# A helical minibinder against a DUF2262 domain

The starting design is an 88-residue minibinder that lays its second helix across a DUF2262 domain-containing protein from Actinomycetes. Every structure here, and every gain, loss or tie, is a computational estimate rather than a measurement.

Target, possibly one domain of the full protein: MNYEFHDFETLVEIPGEWQVRLILSDDLDAAYVPLSPEMTARIAEALEEAPEWLAVARERIREEFPDGEVPELTSVCVLSEPLERWRFGVSFWLAEDREHGRGLQFAATETEGYTVVEYGGAEVAFY

Starting design: RPASYRRRDRGFMRVNRARSDAREKAYRLLRRADKRGLDEDDAEALFDAVEIIADTSPDAYEEAMDVLEDYAAEDPEIGRVYEERVRR

Structure prediction before any mutation:
């Protein structure tokens, strides 16, 4: 996969989702140089596995809004280097709180899959 | 319940989405200012995003301007754009 970032952002295709932005965190030193092949591969893998972590994220949001509409994924933010325990955030727009949205951070490992490590307003996805 | 109906309804959500996107961009630019400072293009983009966020709310505008005034004191490029757009 070959990503072309402009100002740390690019649009990506996730089946069933609309206008999702892939973002490199401004706090991440790796965002200021060309991405390594390893980092590119980890990003591509996470995007391909989106159905898995979307289900987890939406279930978490549903705990707060049990009768709500399905939240709309807006951004996926790379928060760490592709180390043993990789962090990324995801942000959502939702009708139940249009002003704040919701955001989550995932920690991912090859053996444990995707674990929610933070939840809050959409800003949580970015740091 | 056609798929096209759901897509047309998302047109309304896209307008709201633009405000959400602007908020996310402004937040990231303010963080960049805290960590590394902004260049000229970043400072202009920050003010453009705040204009979108505050478009329909005088209270949101006043709150945003208070935040930008504080950053203008510390970040030279934010200060320059603030003077040009807010204090001209």
């Amino acid at each position: 996969m070959n990503y072309e970032f402009h100002d740390f952002e690019t649009l990506v295709e996730i089946p069933g989702e609309w206008q999702v932005r892939l973002i490199l965190s401004d706090d991440l030193d790796a965002a200021y140089v060309p991405l390594s092949p390893e980092m590119t591969a980890r990003i591509a893998e996470a995007l391909e596995e989106a159905p898995e972590w979307l289900a987890v994220a939406r279930e978490r949001i549903r705990e707060e809004f049990p009768d709500g509409e399905v939240p709309e994924l807006t951004s996926v933010c790379v928060l760490s280097e592709p180390l043993e325990r990789w962090r990324f955030g995801v942000s959502f727009w939702l009708a139940e709180d249009r002003e704040h949205g919701r955001g989550l951070q995932f920690a991912a490992t090859e053996t444990e899959g995707y674990t929610v490590v933070e939840y809050g307003g959409a800003e949580v996805a970015f740091y | 319940r056609p798929a096209s109906y759901r897509r047309r309804d998302r047109g309304f959500m896209r307008v709201n989405r633009a405000r959400s996107d602007a908020r996310e961009k402004a937040y990231r630019l303010l963080r960049r200012a805290d960590k590394r400072g902004l260049d000229e293009d970043d400072a202009e983009a920050l003010f453009d995003a705040v204009e979108i966020i505050a478009d329909t709310s005088p209270d949101a505008y006043e709150e945003a301007m208070d935040v930008l005034e504080d950053y203008a004191a510390e970040d030279p490029e934010i200060g320059r754009v603030y003077e040009e757009r807010v204090r001209r």

At the start of helix 2, binder R14 and R17 lie against target W18. Midway, binder E24 and Y27 meet target F126 and E123, respectively. Binder K25, R28, R31 and R32 face an acidic patch formed by target D7, E9, D26 and D27.

Each design makes two swaps in the binder and is compared with the current lead, initially the starting design.

## The acidic patch and target Y32

The first design combines R32F and K35S. R32 forms salt bridges with target D7 and D26 and rests on F8, while K35 grazes target D27. Predicted binding is reduced, and no reliable pose emerges. Phenylalanine cannot pair with carboxylates, which may explain the loss.

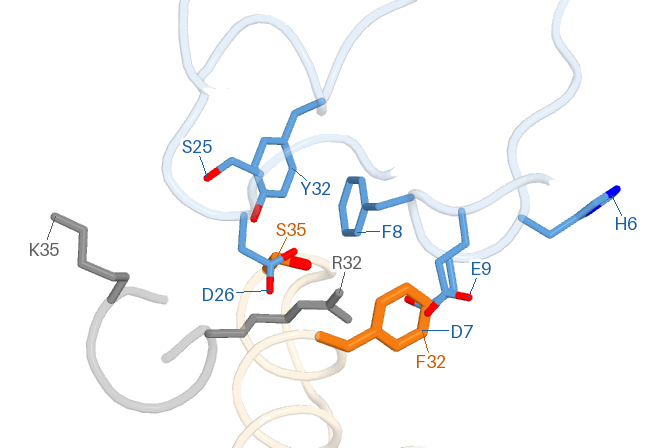
R32F and K35S are overlaid on the lead's pose near target D7, D26 and Y32, with old side chains gray, new ones orange and target residues blue. Dashes in these pictures mark polar contacts in a single prediction; the text follows the consensus of the predictions, so the two can differ.

Next come R31K and R36V. R31 pairs with target D27 and touches Y127; R36 hydrogen-bonds to target Y32. This design is predicted to bind worse, and its placement is uncertain. Lysine keeps the charge, so arginine's reach may matter, or the cost may lie in valine's inability to make a side-chain hydrogen bond.

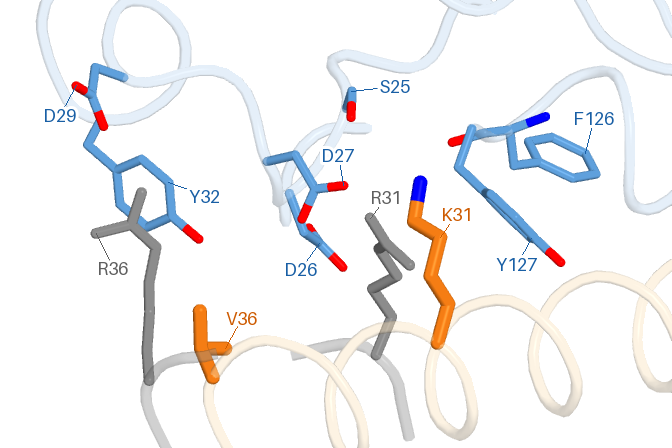
R31K and R36V are overlaid near target D27, Y32 and Y127.

R31N with K35Y replaces both the salt bridge and the glancing contact with target D27. By the model, binding is less likely. No clear pose forms, perhaps because short, neutral asparagine cannot replace the ion pair.

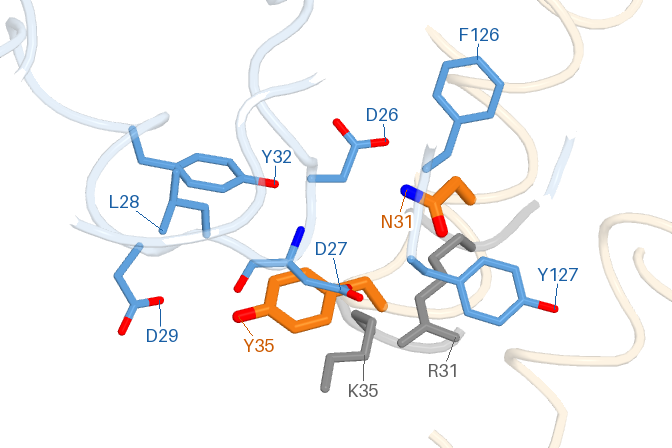
R31N and K35Y are overlaid near target D27 and Y127.

## Target W18 and the acidic patch

R17Y is paired with K25L. R17 hydrogen-bonds to the backbone of target W18 and Q19 and pairs with E72, while K25 bridges target D7 and E9. Predicted binding falls, and the binder has no dependable placement. Removing two positive charges that face acids is a plausible cause.

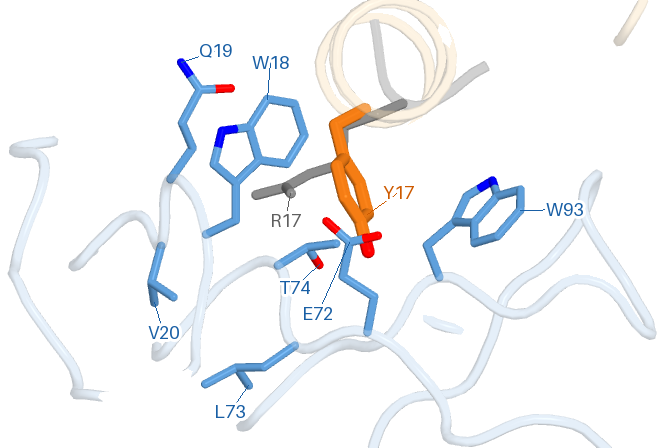
R17Y is overlaid near target W18, Q19 and E72.

R14H and R32H alter the contact with target W18 and the bridges to target D7 and D26. The design is less likely to bind, by the model, and its pose is unresolved. Histidine is shorter than arginine and mostly neutral, so it probably serves those aspartates poorly.

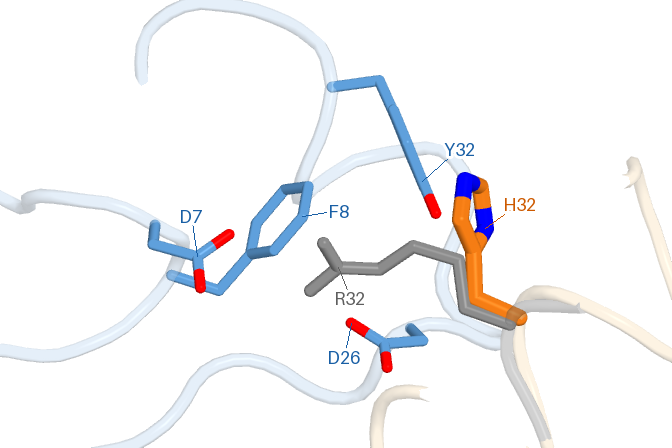
R32H is overlaid near target D7, F8 and D26.

R14V and K25R revisit the contacts with target W18 and with target D7 and E9. Predicted binding is essentially unchanged, so the starting design remains the current lead. V14 still touches target W18, while R25 keeps only the bridge to target E9 and approaches the like-charged target R21. Position 14 apparently does not require arginine.

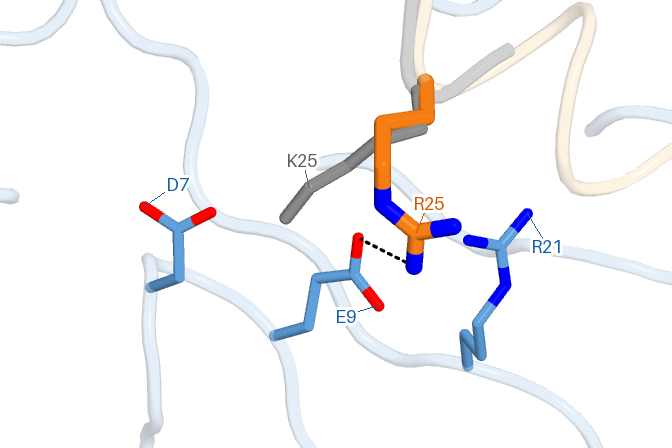
K25R is shown with target D7, E9 and R21.

## The flanking helices

D9E in helix 1 and E63R in helix 4 replace residues with no steady target contact. The design is predicted to bind far better and becomes the current lead, carrying both swaps forward.

Binder E9 still makes no steady contact, and R63 only brushes target Y127. The pose shifts: binder L30 gains target Y127, while binder R14 and N16 leave target W18 and W93. These contacts do not readily explain so large a gain. Reversing a negative charge near an acidic target may help, but neither swap is tested alone.

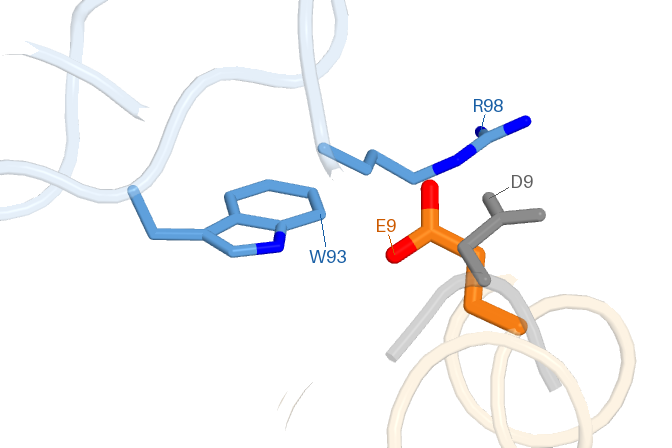
D9E is shown near target W93 and R98, with the old binder laid onto the new pose.

## Target E99, E123 and Y127

R23E and Y27E change the middle of helix 2. In the current lead, R23 grips target E99 through a salt bridge and a backbone hydrogen bond, and Y27 lies against target E123 and Y127. Predicted binding drops sharply, with no credible pose. The new carboxylates probably repel the target's glutamates.

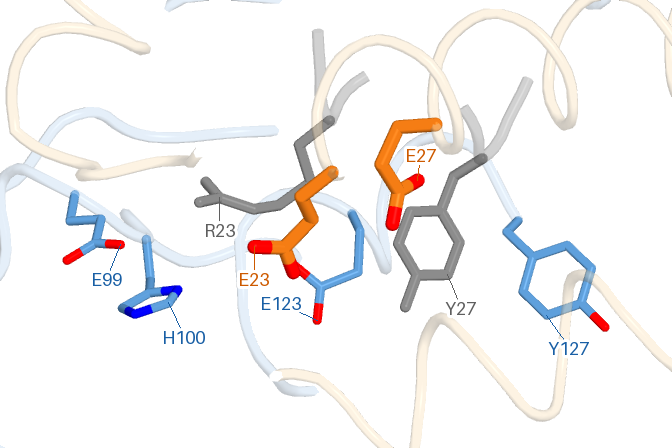
R23E and Y27E are overlaid near target E99, E123 and Y127.

Another design joins Y27R, at that same packing site, to R19N, which replaces a salt-bridge partner of target E99. It is much less likely to bind, by the model, and cannot be placed reliably. Positive charge at 27 seemingly cannot make up for losing the ring and the bridge.

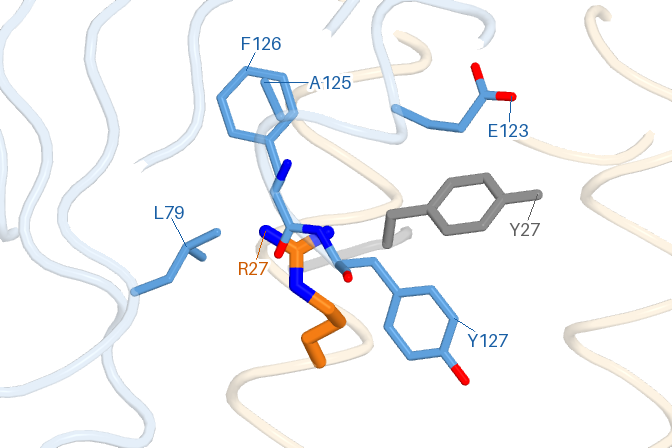
Y27R is overlaid near target E123, F126 and Y127.

E9N accompanies R31H. Binder E9 has no steady partner, whereas R31 now pairs with target D27, hydrogen-bonds to S25 and the L79 backbone, and touches Y127. Predicted binding is greatly reduced. In a shifted pose, H31 hydrogen-bonds to target D27 and still touches Y127, but the salt bridge and the S25 and L79 contacts disappear. That thinner network is the likelier cause.

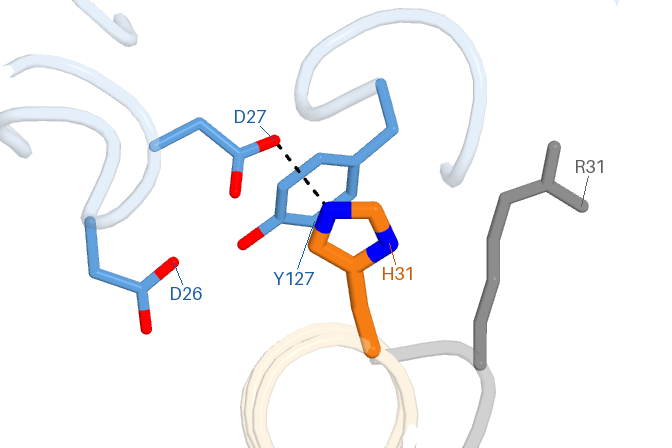
R31H is shown near target D27 and Y127, with the old binder laid onto the new pose.

## Along helix 2, from target R98 to Y32

F12I and N16D both face target R98, which F12 skims and N16 rests against. Predicted binding stays about level, and the current lead stands. Both new side chains contact target R98, though D16 forms no salt bridge, suggesting a tolerant edge.

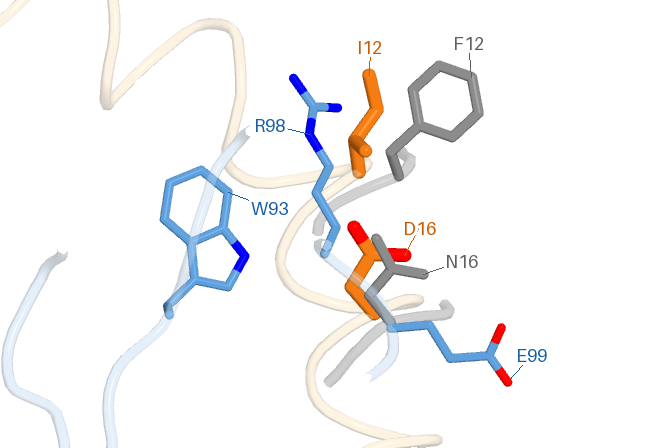
F12I and N16D are shown with target W93, R98 and E99.

N16E changes that neighbor of target R98 again, alongside R28M. R28 pairs with target E9 and touches F126, but sits near the positive target R21. The design is about as likely to bind, by the model, and is not kept. As the pose shifts, E16 bridges to target R98 and hydrogen-bonds to W93, while M28 nestles against target I23 and F126. These contacts may offset the lost bridge to target E9.

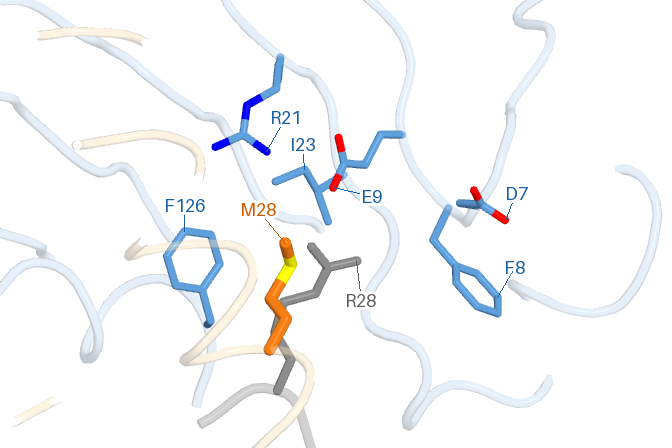
R28M is shown with target E9, R21, I23 and F126.

Y5I comes with R36M. Y5 has no steady target contact, while R36 touches target Y32, pairs with D29 and hydrogen-bonds to the D27 backbone. This design is predicted to bind far worse and finds no settled pose. Methionine cannot reproduce those polar contacts, although an effect of Y5I on the binder's fold is also possible.

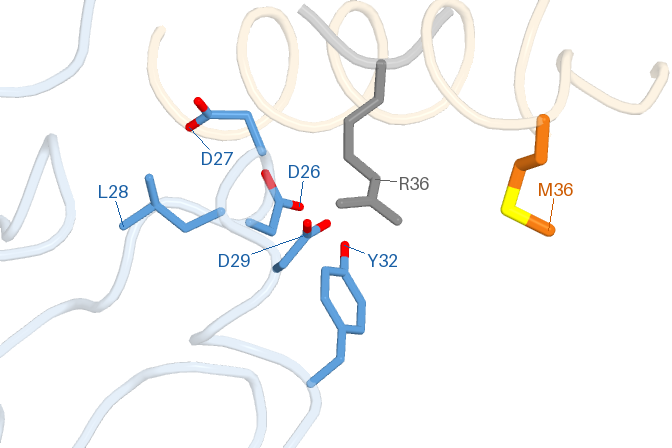
R36M is overlaid near target D27, D29 and Y32.

## The central face and the target's E99 loop

E24D and Y27D put aspartates at the center. E24 pairs with target R21 and touches F126; Y27 covers target E123 and Y127. Predicted binding is reduced. The binder shifts, with D24 still against target F126 and binder D27 making a backbone hydrogen bond to target Y127. Lost reach and aromatic surface probably outweigh that bond.

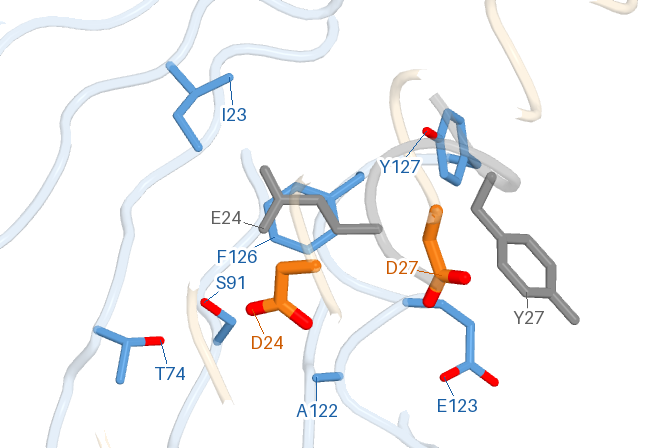
E24D and Y27D are shown with target E123, F126 and Y127.

In the design with N16Y and T56E, the old N16 rests on target R98 and T56 lightly touches target H100 and E123. By the model, it is less likely to bind. Y16 keeps the contact with target R98, but E56 lands near target E99, making charge repulsion a reasonable suspect.

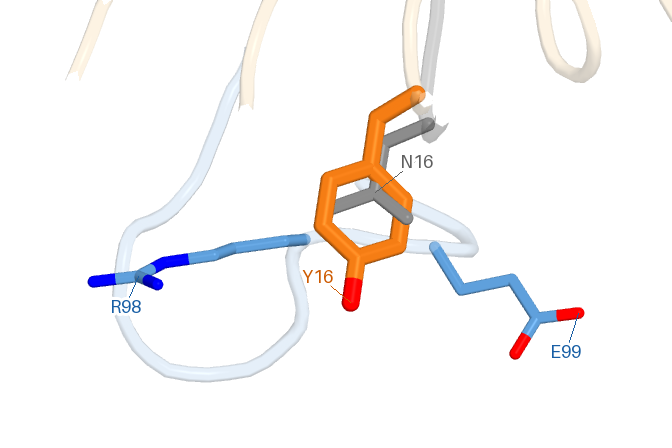
N16Y is shown with target R98 and E99.

R23A and Y27L replace the partner of target E99 and the ring against target E123 and Y127. The pair is predicted to bind worse. In the altered pose, A23 has no steady contact and L27 retains only target E123. Neither swap adds an acid, so the original contacts themselves appear useful.

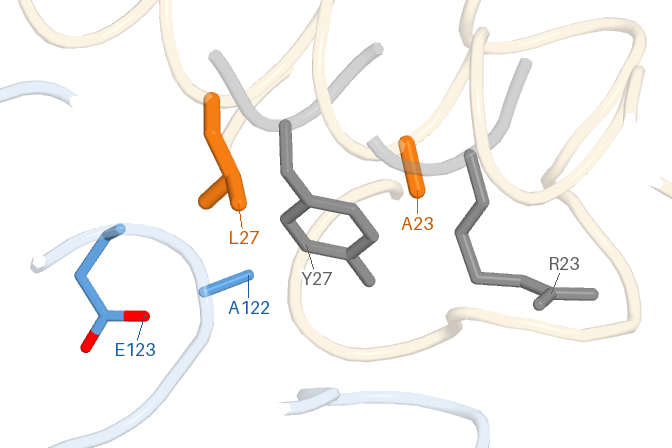
R23A and Y27L are shown near target A122 and E123, with the old binder laid onto the new pose.

Y27N and L30M change two residues that lean on target Y127. Predicted binding falls steeply. The binder moves, leaving N27 scarcely touching target Y127 and M30 without a steady partner. The loss of packing around this tyrosine is a likely reason.

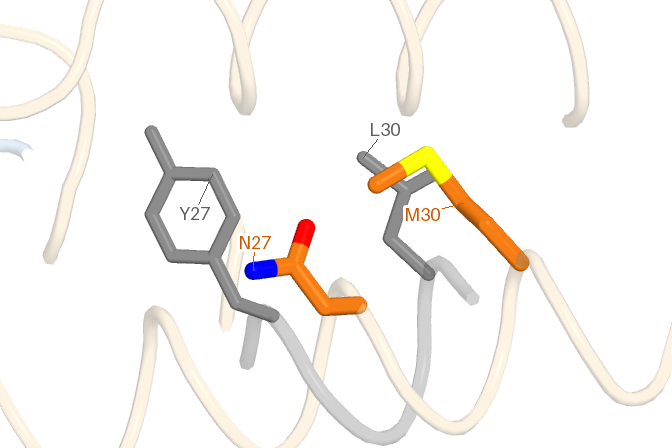
Y27N and L30M are shown with the old binder laid onto the new pose.

## The entrance to helix 2

M13T and R14E replace residues with no steady target contact in the current lead. Predicted binding is improved, and both swaps are kept. T13 has no steady partner, but the pose shifts so that E14 meets target W18 and binder F12 settles against target W18, E72 and T74. Better seating of this phenylalanine may explain the gain, though neither swap can take sole credit.

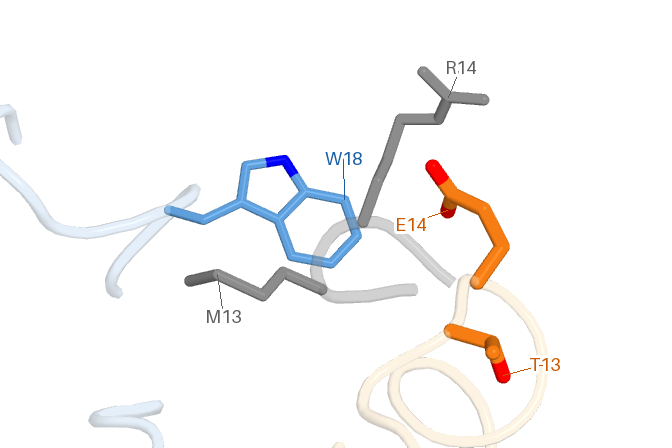
M13T and R14E are shown near target W18, with the old binder laid onto the new pose.

## The whole interface

The best-ranked design carries D9E, M13T, R14E and E63R. It is predicted to bind far better than the start, with a confidently modelled interface in which binder R63 pairs with target E123.

Final design: RPASYRRRERGFTEVNRARSDAREKAYRLLRRADKRGLDEDDAEALFDAVEIIADTSPDAYERAMDVLEDYAAEDPEIGRVYEERVRR

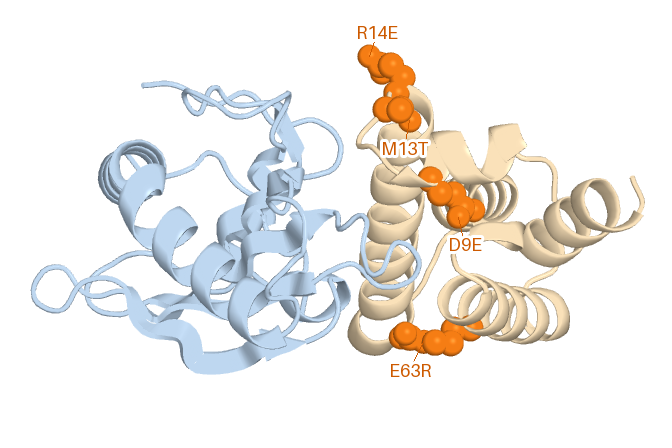
The final complex shows the target in pale blue and the binder in pale orange, with side chains that differ from the start as orange spheres.

Because the swaps come in pairs, preferences at single positions are inferences. The predictions favor arginines at binder positions 31, 32 and 36, facing the target's acidic patch and Y32, and a positive side chain at 25. At the center, they favor binder R23 against target E99, the aromatic Y27 against target E123 and F126, and E24 hydrogen-bonding to target T74, S75 and S91. On the flanks, the favored arrangement has binder F12 against target W18 and W93, R17 bonding to the target backbone, and R63 beside target E123.

Binder positions 14, 16 and 28 appear more forgiving: 14 accepts valine or glutamate, 16 accepts acids, and 28 accepts methionine, at least alongside E16. The predictions argue against shortening or neutralizing the arginines at 31, 32 and 36, removing the ring at 27, or adding acids at 23 or 56 beside target E99.